Nanobody substitutions against a MIG-18-like fibronectin type I domain protein

The chemical problem here is a surface made mostly of strands, where hydrophobic side chains sit among arginines, glutamines and exposed backbone. A binder has to cover the greasy parts while giving the polar groups partners to replace the water they lose. The target is the abnormal cell migration protein 18-like fibronectin type I domain-containing protein from Tylenchomorpha, possibly just one domain of it, and the binder is a 126-residue nanobody. Every structure and binding effect below is computed, not measured.

Target sequence: MESKIKTILTLITLFALIANIYGQGVCVHQGKEYRNGEEWTYRSFIMRCDVHHNYWQTKVVACVSLMGDRIPVGGQKSDRHGLWKCIQDPSGNTRLVQE

Starting nanobody: QVQLVESGGGLVQPGGSLRLSCAASGSTFSIYSMGWYRQAPGKQRELVAHISSSGKTIYADSVKGRFTISRDNAKNTVYLQMNSLKPEDTAVYYCNEKDYIFRPGYDGGPGGEDSWGQGTQVTVSS

The predicted pose of the binder on its target:
Amino acid sequence: MESKIKTILTLITLFALIANIYGQGVCVHQGKEYRNGEEWTYRSFIMRCDVHHNYWQTKVVACVSLMGDRIPVGGQKSDRHGLWKCIQDPSGNTRLVQE
Amino acid sequence: QVQLVESGGGLVQPGGSLRLSCAASGSTFSIYSMGWYRQAPGKQRELVAHISSSGKTIYADSVKGRFTISRDNAKNTVYLQMNSLKPEDTAVYYCNEKDYIFRPGYDGGPGGEDSWGQGTQVTVSS
Repeated sequence: MESKIKTILTLITLFALIANIYGQGVCVHQGKEYRNGEEWTYRSFIMRCDVHHNYWQTKVVACVSLMGDRIPVGGQKSDRHGLWKCIQDPSGNTRLVQE
Repeated sequence: QVQLVESGGGLVQPGGSLRLSCAASGSTFSIYSMGWYRQAPGKQRELVAHISSSGKTIYADSVKGRFTISRDNAKNTVYLQMNSLKPEDTAVYYCNEKDYIFRPGYDGGPGGEDSWGQGTQVTVSS
């Protein structure tokens, strides 16, 4: 019983160490490192780091309007200057549009 | 890479006028929105005026009715006409190009930081 418990605890510790190593994977954008799920602002866009088992990618998740409002991709928001839309077009580009 | 050069600043008395220019060199000026910002000593940089690629304008409340932003796409230039100047308008004025398009192959890589010029000093003093 005690030997089996030590073996199980060793496997759990090793699995936690391996998971921690993978959880420390990073995205790189413009020479800066970002952790999985971390967001940052680039120009008028909010980026997110998505780390997968054997690759990472950066995605646009929102636009930032001129007045600083977060607008999710596919969404829109009005301010005192008008309507702002965050649009992903068929070519894969994301656009902040002022109407 | 776009380069921005501001000009037209100087010393002016209260109530006077100045016209700032911002010349852009590089790629496709006509598809970008342009903005004027200012920074006074000890303060954060603030938006003064913004003009979209289609000519829609936005002004800070403190300058509405006194300042006019315009653009000349043929000359790749944006202007700020400043009238009825006040001492509180004293600042370094910067222009900035706003690229409202994220292109994954270009912007997802190492390039693509916003460009700012060195600015032009405007001093309003009696």

Numbering runs sequentially along each chain and follows no antibody scheme. All substitutions are in the nanobody, and target residues are marked as such. Each candidate is built on the running best and compared with it.

1. Y100L, in CDR3, makes the modelled interaction weaker. The tyrosine rests against target S44 and L96 and shares a backbone hydrogen bond with the latter. Leucine keeps both contacts with target L96 but loses target S44, so it may cover this patch less well than a ring does. Y100 stays.

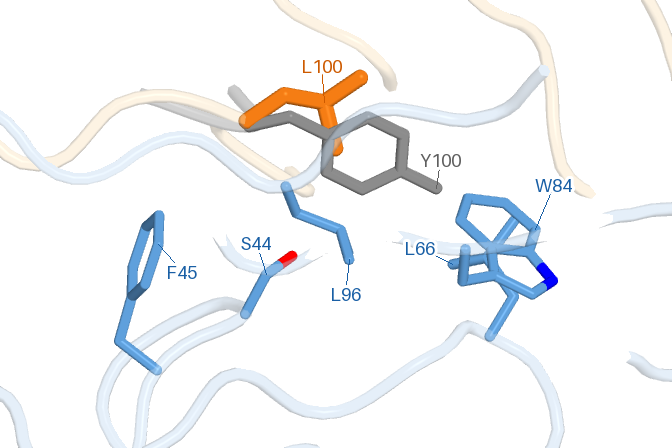
Y100L near target S44, F45 and L96, with the old side chain gray, the new one orange and target residues blue. In every panel, a dashed line is a polar contact in that particular model; the text goes by what most predictions agree on, which may be fewer bonds.

2. With K56R, in CDR2, computed binding is about the same. The lysine only grazes target Q98 and E99, whereas arginine lies against both and hydrogen-bonds to the backbone of target E99. Contacts at the end of a chain, which is often mobile, may be worth little. The lysine is retained.

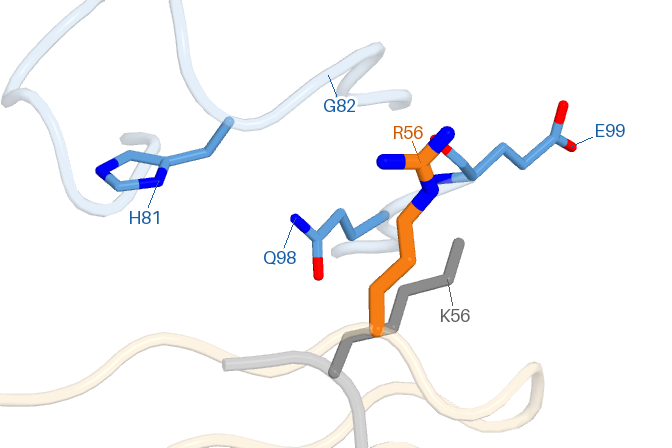
K56R with target H81, G82, Q98 and E99.

3. F102L leaves the modelled interaction essentially unchanged. This CDR3 phenylalanine sits in a hydrophobic cluster formed by target Y42, F45, M47 and V60, with a backbone hydrogen bond to target T94. Leucine reproduces all of that, which suggests the cluster does not insist on an aromatic ring. Nearby, binder D107 loses its salt bridge to target R43 at no evident net cost. The running best keeps F102.

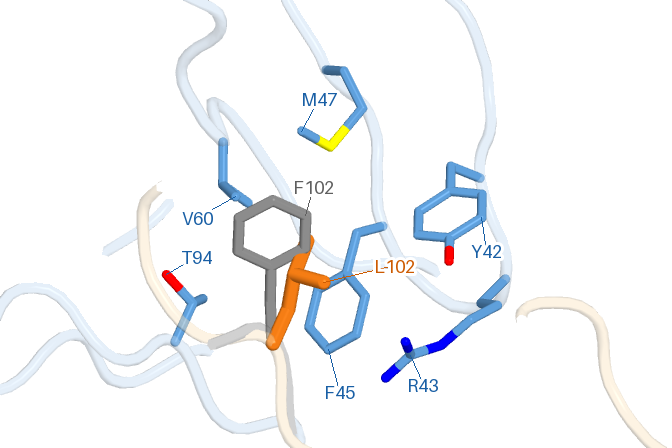
F102L among target Y42, F45, M47, V60 and T94.

4. F102W + D107R sends computed binding sharply down. No reliable pose emerges to replace the one in which F102 fills the cluster and D107, also in CDR3, touches target H29, Y42 and R43. Tryptophan could be too large, or the new arginine could be repelled by target R43, but the pair cannot separate these ideas. Both are dropped.

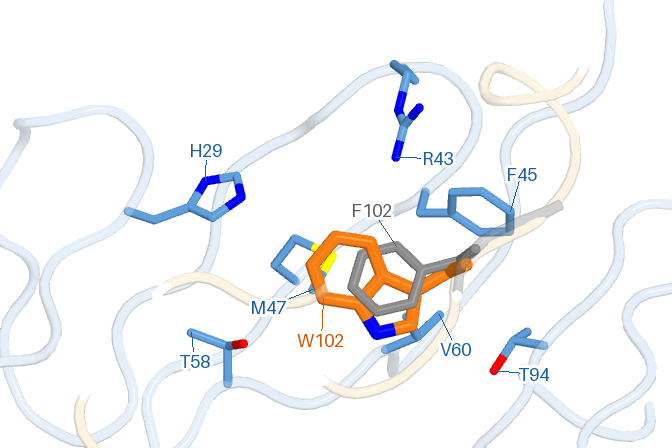
F102W with target R43, F45, M47, V60 and T94.

5. For S52G, in CDR2, the modelled interaction gets stronger. Serine scarcely reaches target Q98, while glycine hydrogen-bonds to it through the backbone. Binder S53 also gains hydrogen bonds to that residue's backbone, and binder S54 settles against target E99. Removing the side chain probably lets the loop approach the target's last strand more closely. This becomes the running best.

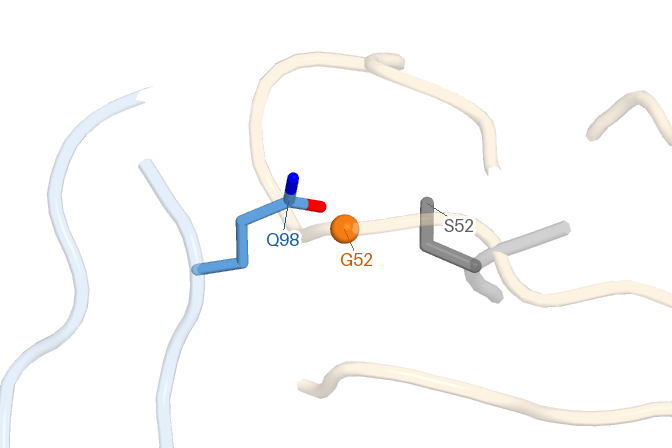
S52G beside target Q98.

6. D107Y brings a large fall in computed binding. The aspartate has a backbone hydrogen bond to target H29, contact with target Y42 and a salt bridge to target R43; with tyrosine, the complex cannot be placed with confidence. Candidate 3 loses that salt bridge harmlessly, so bulk or a disturbed loop shape seems the likelier cause. The aspartate stays.

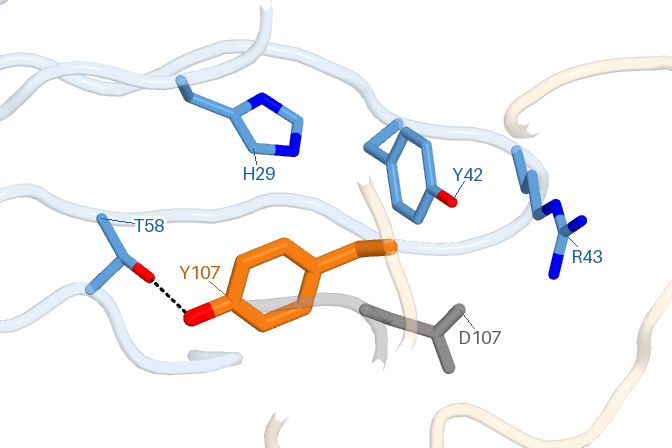
D107Y with target H29, Y42, R43 and T58.

7. F102V + D114R, both in CDR3, makes the modelled interaction much weaker. The pose shifts, and valine leaves the hydrophobic cluster and the backbone bond to target T94, merely brushing target N93. Position 114 goes from light contact with target Q30 and R43 to a backbone hydrogen bond with the latter, but its new positive charge lies near target R95. Too short a side chain at 102 and repulsion at 114 are both plausible. Neither substitution is kept.

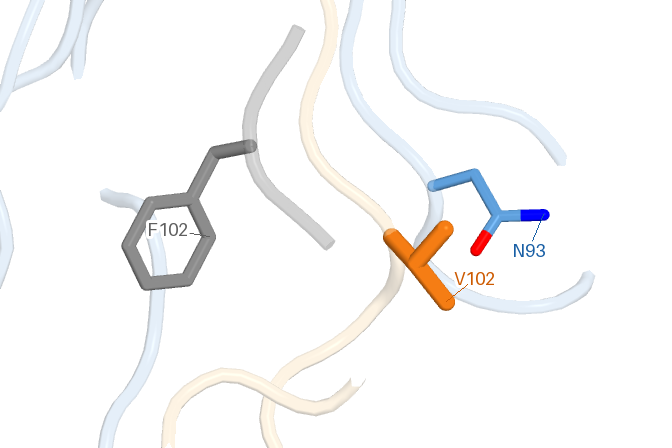
F102V near target N93, with the old binder laid onto the new pose.

8. With I58F, in CDR2, computed binding goes down. Isoleucine nestles against target L66, H81 and W84. Phenylalanine holds the first two but loses the tryptophan, and binder K56 loses its hydrogen bond to the backbone of target E99. A flat ring seems to fit this corner less well than a compact, branched side chain, and I58 remains.

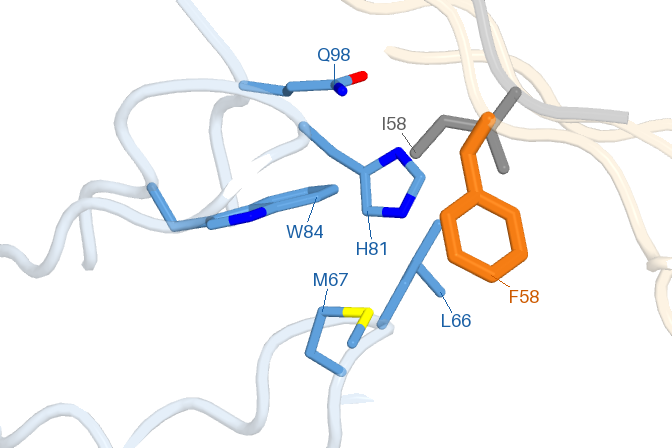
I58F among target L66, M67, H81, W84 and Q98.

9. H50K weakens the modelled interaction greatly. This CDR2 histidine lies against target L66 and W84 and hydrogen-bonds to target Q98. Lysine keeps the last two contacts but loses target L66, while binder G52 and S53 each give up a hydrogen bond to target Q98. A flexible, charged chain is probably a poor replacement for a ring between hydrophobic neighbours. The histidine is kept.

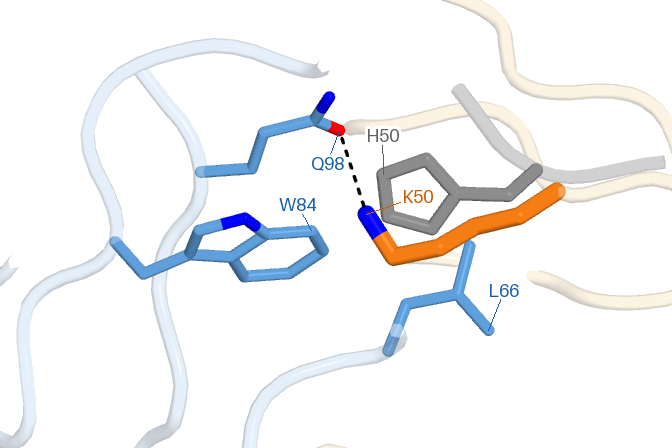
H50K with target L66, W84 and Q98.

10. Y100F + G109T, both in CDR3, hardly moves computed binding. Phenylalanine keeps the backbone bond to target L96 but no longer packs against it. The glycine only skims target V28 and H29, whereas threonine presses on the histidine and makes a backbone hydrogen bond to target T58. Binder D107 trades target H29, Y42 and R43 for target W56 and T58. The tyrosine hydroxyl may be dispensable, though opposing effects could be cancelling. The running best is unchanged.

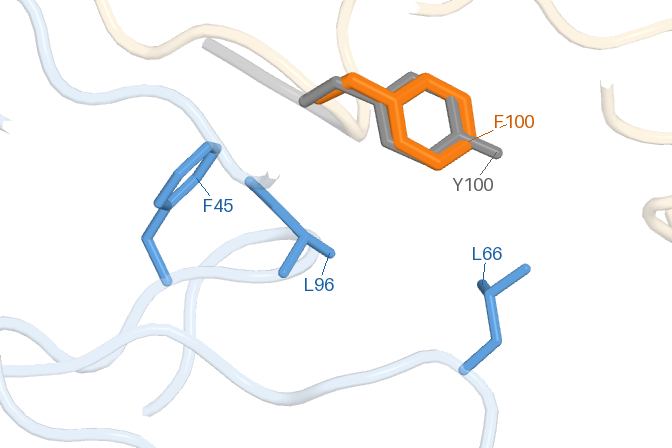
Y100F near target F45, L66 and L96.

11. With N96D, at the base of CDR3, computed binding goes up. Neither asparagine nor aspartate touches the target consistently, and binder G52 even loses its hydrogen bond to target Q98, so the contacts do not explain the gain. Longer-range attraction to the target's arginines is one possibility. N96D joins S52G in the running best.

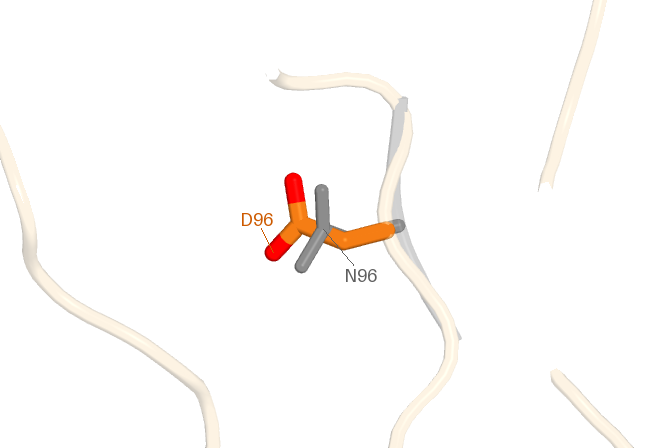
N96D, with no target residue close enough to be drawn.

12. I58Y + D114E leaves the modelled interaction far weaker. Isoleucine touches target H81 and W84 in this background, and tyrosine exchanges the tryptophan for target L66. Glutamate turns a marginal contact with target R43 into a salt bridge, which is not enough to save the pair. The loss of target W84 echoes candidate 8, although this candidate alone cannot assign the blame. Both are discarded.

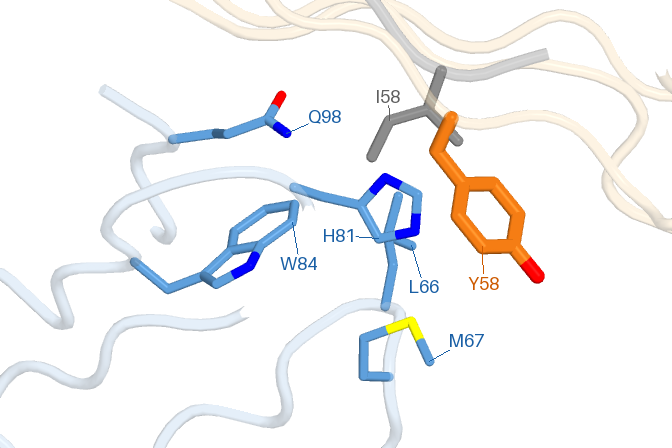
I58Y among target L66, M67, H81, W84 and Q98.

13. Computed binding drops steeply with S33Y + G52L. In CDR1, tyrosine does no more than serine, grazing target L96, V97 and Q98. Leucine at 52 makes firmer contact with target Q98 than glycine does, but binder H50 loses its hold on both target Q98 and W84. Added bulk may be displacing the histidine, and either substitution could be responsible. Neither goes forward.

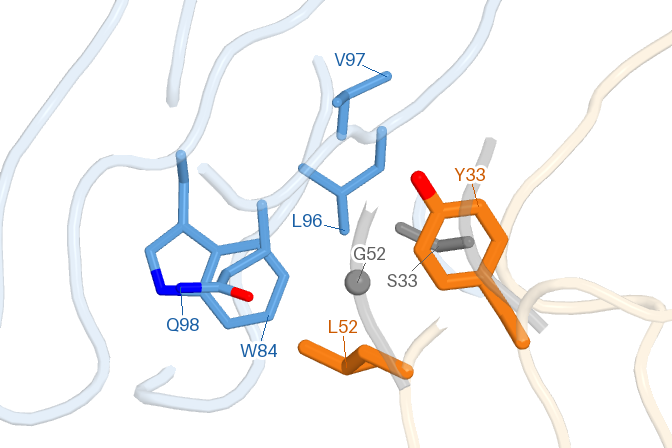
S33Y and G52L with target W84, L96, V97 and Q98.

14. I58Y by itself makes the modelled interaction much weaker. Tyrosine again touches target L66 and H81 and gives up isoleucine's contact with target W84. Farther off, binder E113 loses backbone hydrogen bonds to target Y42 and R43, while other CDR3 residues gain contacts there. The tyrosine is therefore sufficient for a loss like that in candidate 12, probably because the ring fits poorly. I58 stays.

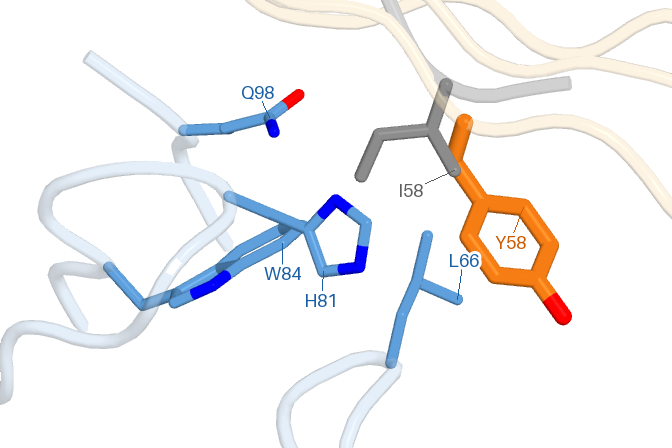
I58Y with target L66, H81, W84 and Q98.

15. For Y32E + Y106S, computed binding goes up. In CDR1, Y32 leans on target R95, and glutamate replaces that contact with a salt bridge. Position 106, in CDR3, has no steady contact as either residue. Binder D96 now forms a salt bridge with target R43, though binder S53 loses its hydrogen bonds to target Q98. Better charge pairing is an attractive explanation, but the serine could also contribute through loop shape. Both enter the running best.

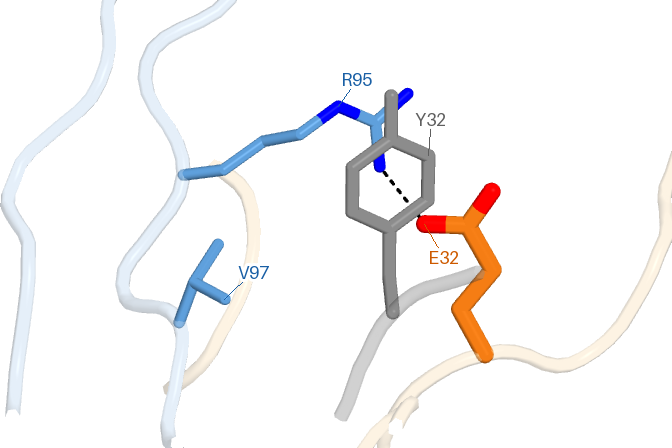
Y32E beside target R95 and V97.

16. D114E makes no appreciable difference to the modelled interaction. In this background the aspartate hydrogen-bonds to target Q30 and Y42, packs against that tyrosine and forms a salt bridge with target R43. Glutamate keeps only the salt bridge, which suggests that charge matters more here than exact reach. D114 is retained.

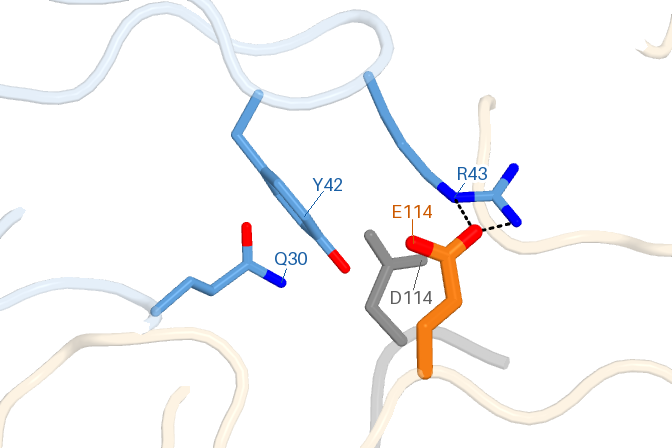
D114E with target Q30, Y42 and R43.

17. With I58Y + G109N, computed binding goes down. Tyrosine once more swaps target W84 for L66. Asparagine keeps glycine's backbone hydrogen bond to target T58, adds hydrogen bonds to that threonine and to the backbone of target V28, and rests on target H29. The loss is milder than with I58Y alone, but the background has changed too, so the asparagine cannot be credited. The pair is dropped.

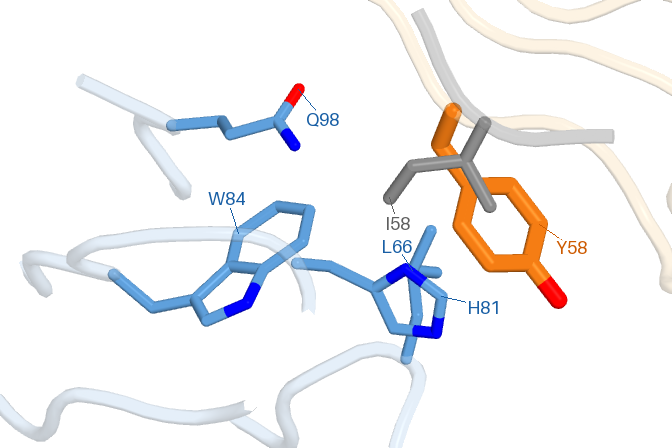
I58Y near target L66, H81, W84 and Q98.

18. The modelled interaction gets weaker with Y100R. Arginine preserves tyrosine's backbone bond to target L96 and adds packing against target W84 and L96. However, binder H50 loses its contact with target L66 and its hydrogen bond to target Q98. The long, charged side chain may be disturbing the histidine; taken with the leucine and phenylalanine candidates, this points to a preference for an aromatic ring. The tyrosine stays.

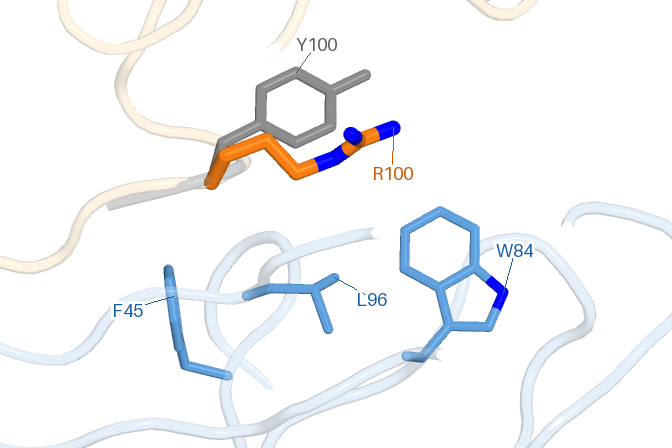
Y100R with target F45, W84 and L96.

19. G109N alone leaves computed binding about level. As in candidate 17, asparagine adds contacts with target V28, H29 and T58 to glycine's backbone bond. The new hydrogen bonds may only repay the cost of shedding water. This also points to the tyrosine as the source of the loss in candidate 17. The glycine is kept.

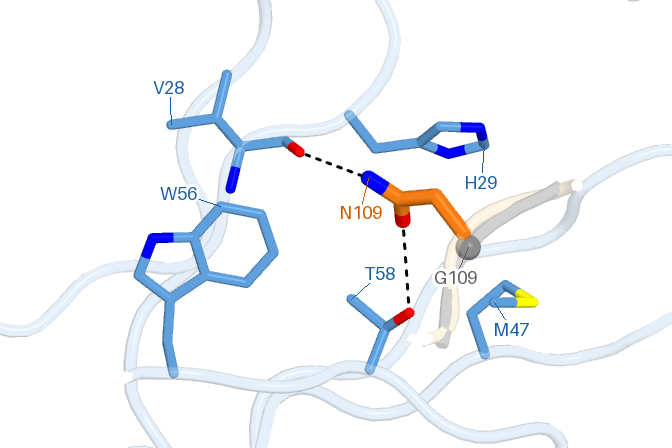
G109N among target V28, H29, M47, W56 and T58.

The best design overall is candidate 15, which carries Y32E + S52G + N96D + Y106S. Its computed binding is far stronger than that of the starting nanobody, and its interface is predicted with confidence.

Final nanobody: QVQLVESGGGLVQPGGSLRLSCAASGSTFSIESMGWYRQAPGKQRELVAHIGSSGKTIYADSVKGRFTISRDNAKNTVYLQMNSLKPEDTAVYYCDEKDYIFRPGSDGGPGGEDSWGQGTQVTVSS

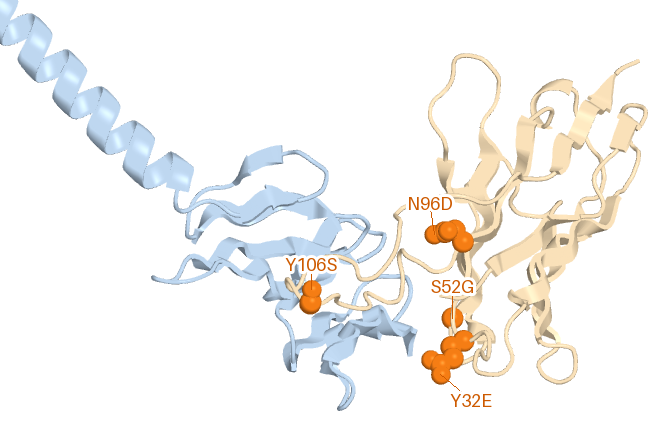
The whole final complex, with the target pale blue, the binder pale orange and side chains that differ from the start as orange spheres.

In the predictions, this target favors a CDR3 that pairs with its backbone and fills its hydrophobic cluster. Binder Y100 and F102 bond to the backbone of target L96 and T94, and binder residues 107 to 109 hydrogen-bond to target T58. Position 102 suits phenylalanine or leucine against target Y42, F45, M47 and V60; valine and tryptophan appear only in pairs that fare badly. Position 100 does best with an aromatic ring, and 107 with its small aspartate in preference to tyrosine.

On the CDR2 side, the models favor histidine over lysine at 50 and isoleucine over aromatic rings at 58, both against target W84, along with glycine at 52 near target Q98. They also favor acidic residues facing the arginines: E32 at target R95, and D96 with either acid at 114 at target R43, though E32 is tested only together with S106.

The changes to avoid are bulk at 58 and 107, positive charge at 50 and 100 and, less certainly, large side chains at 33 or 52 and arginine at 107 or 114. Extra contacts at 56 and 109 bring no predicted gain, so a new contact counts for less here than preserving the fit of the residues around it.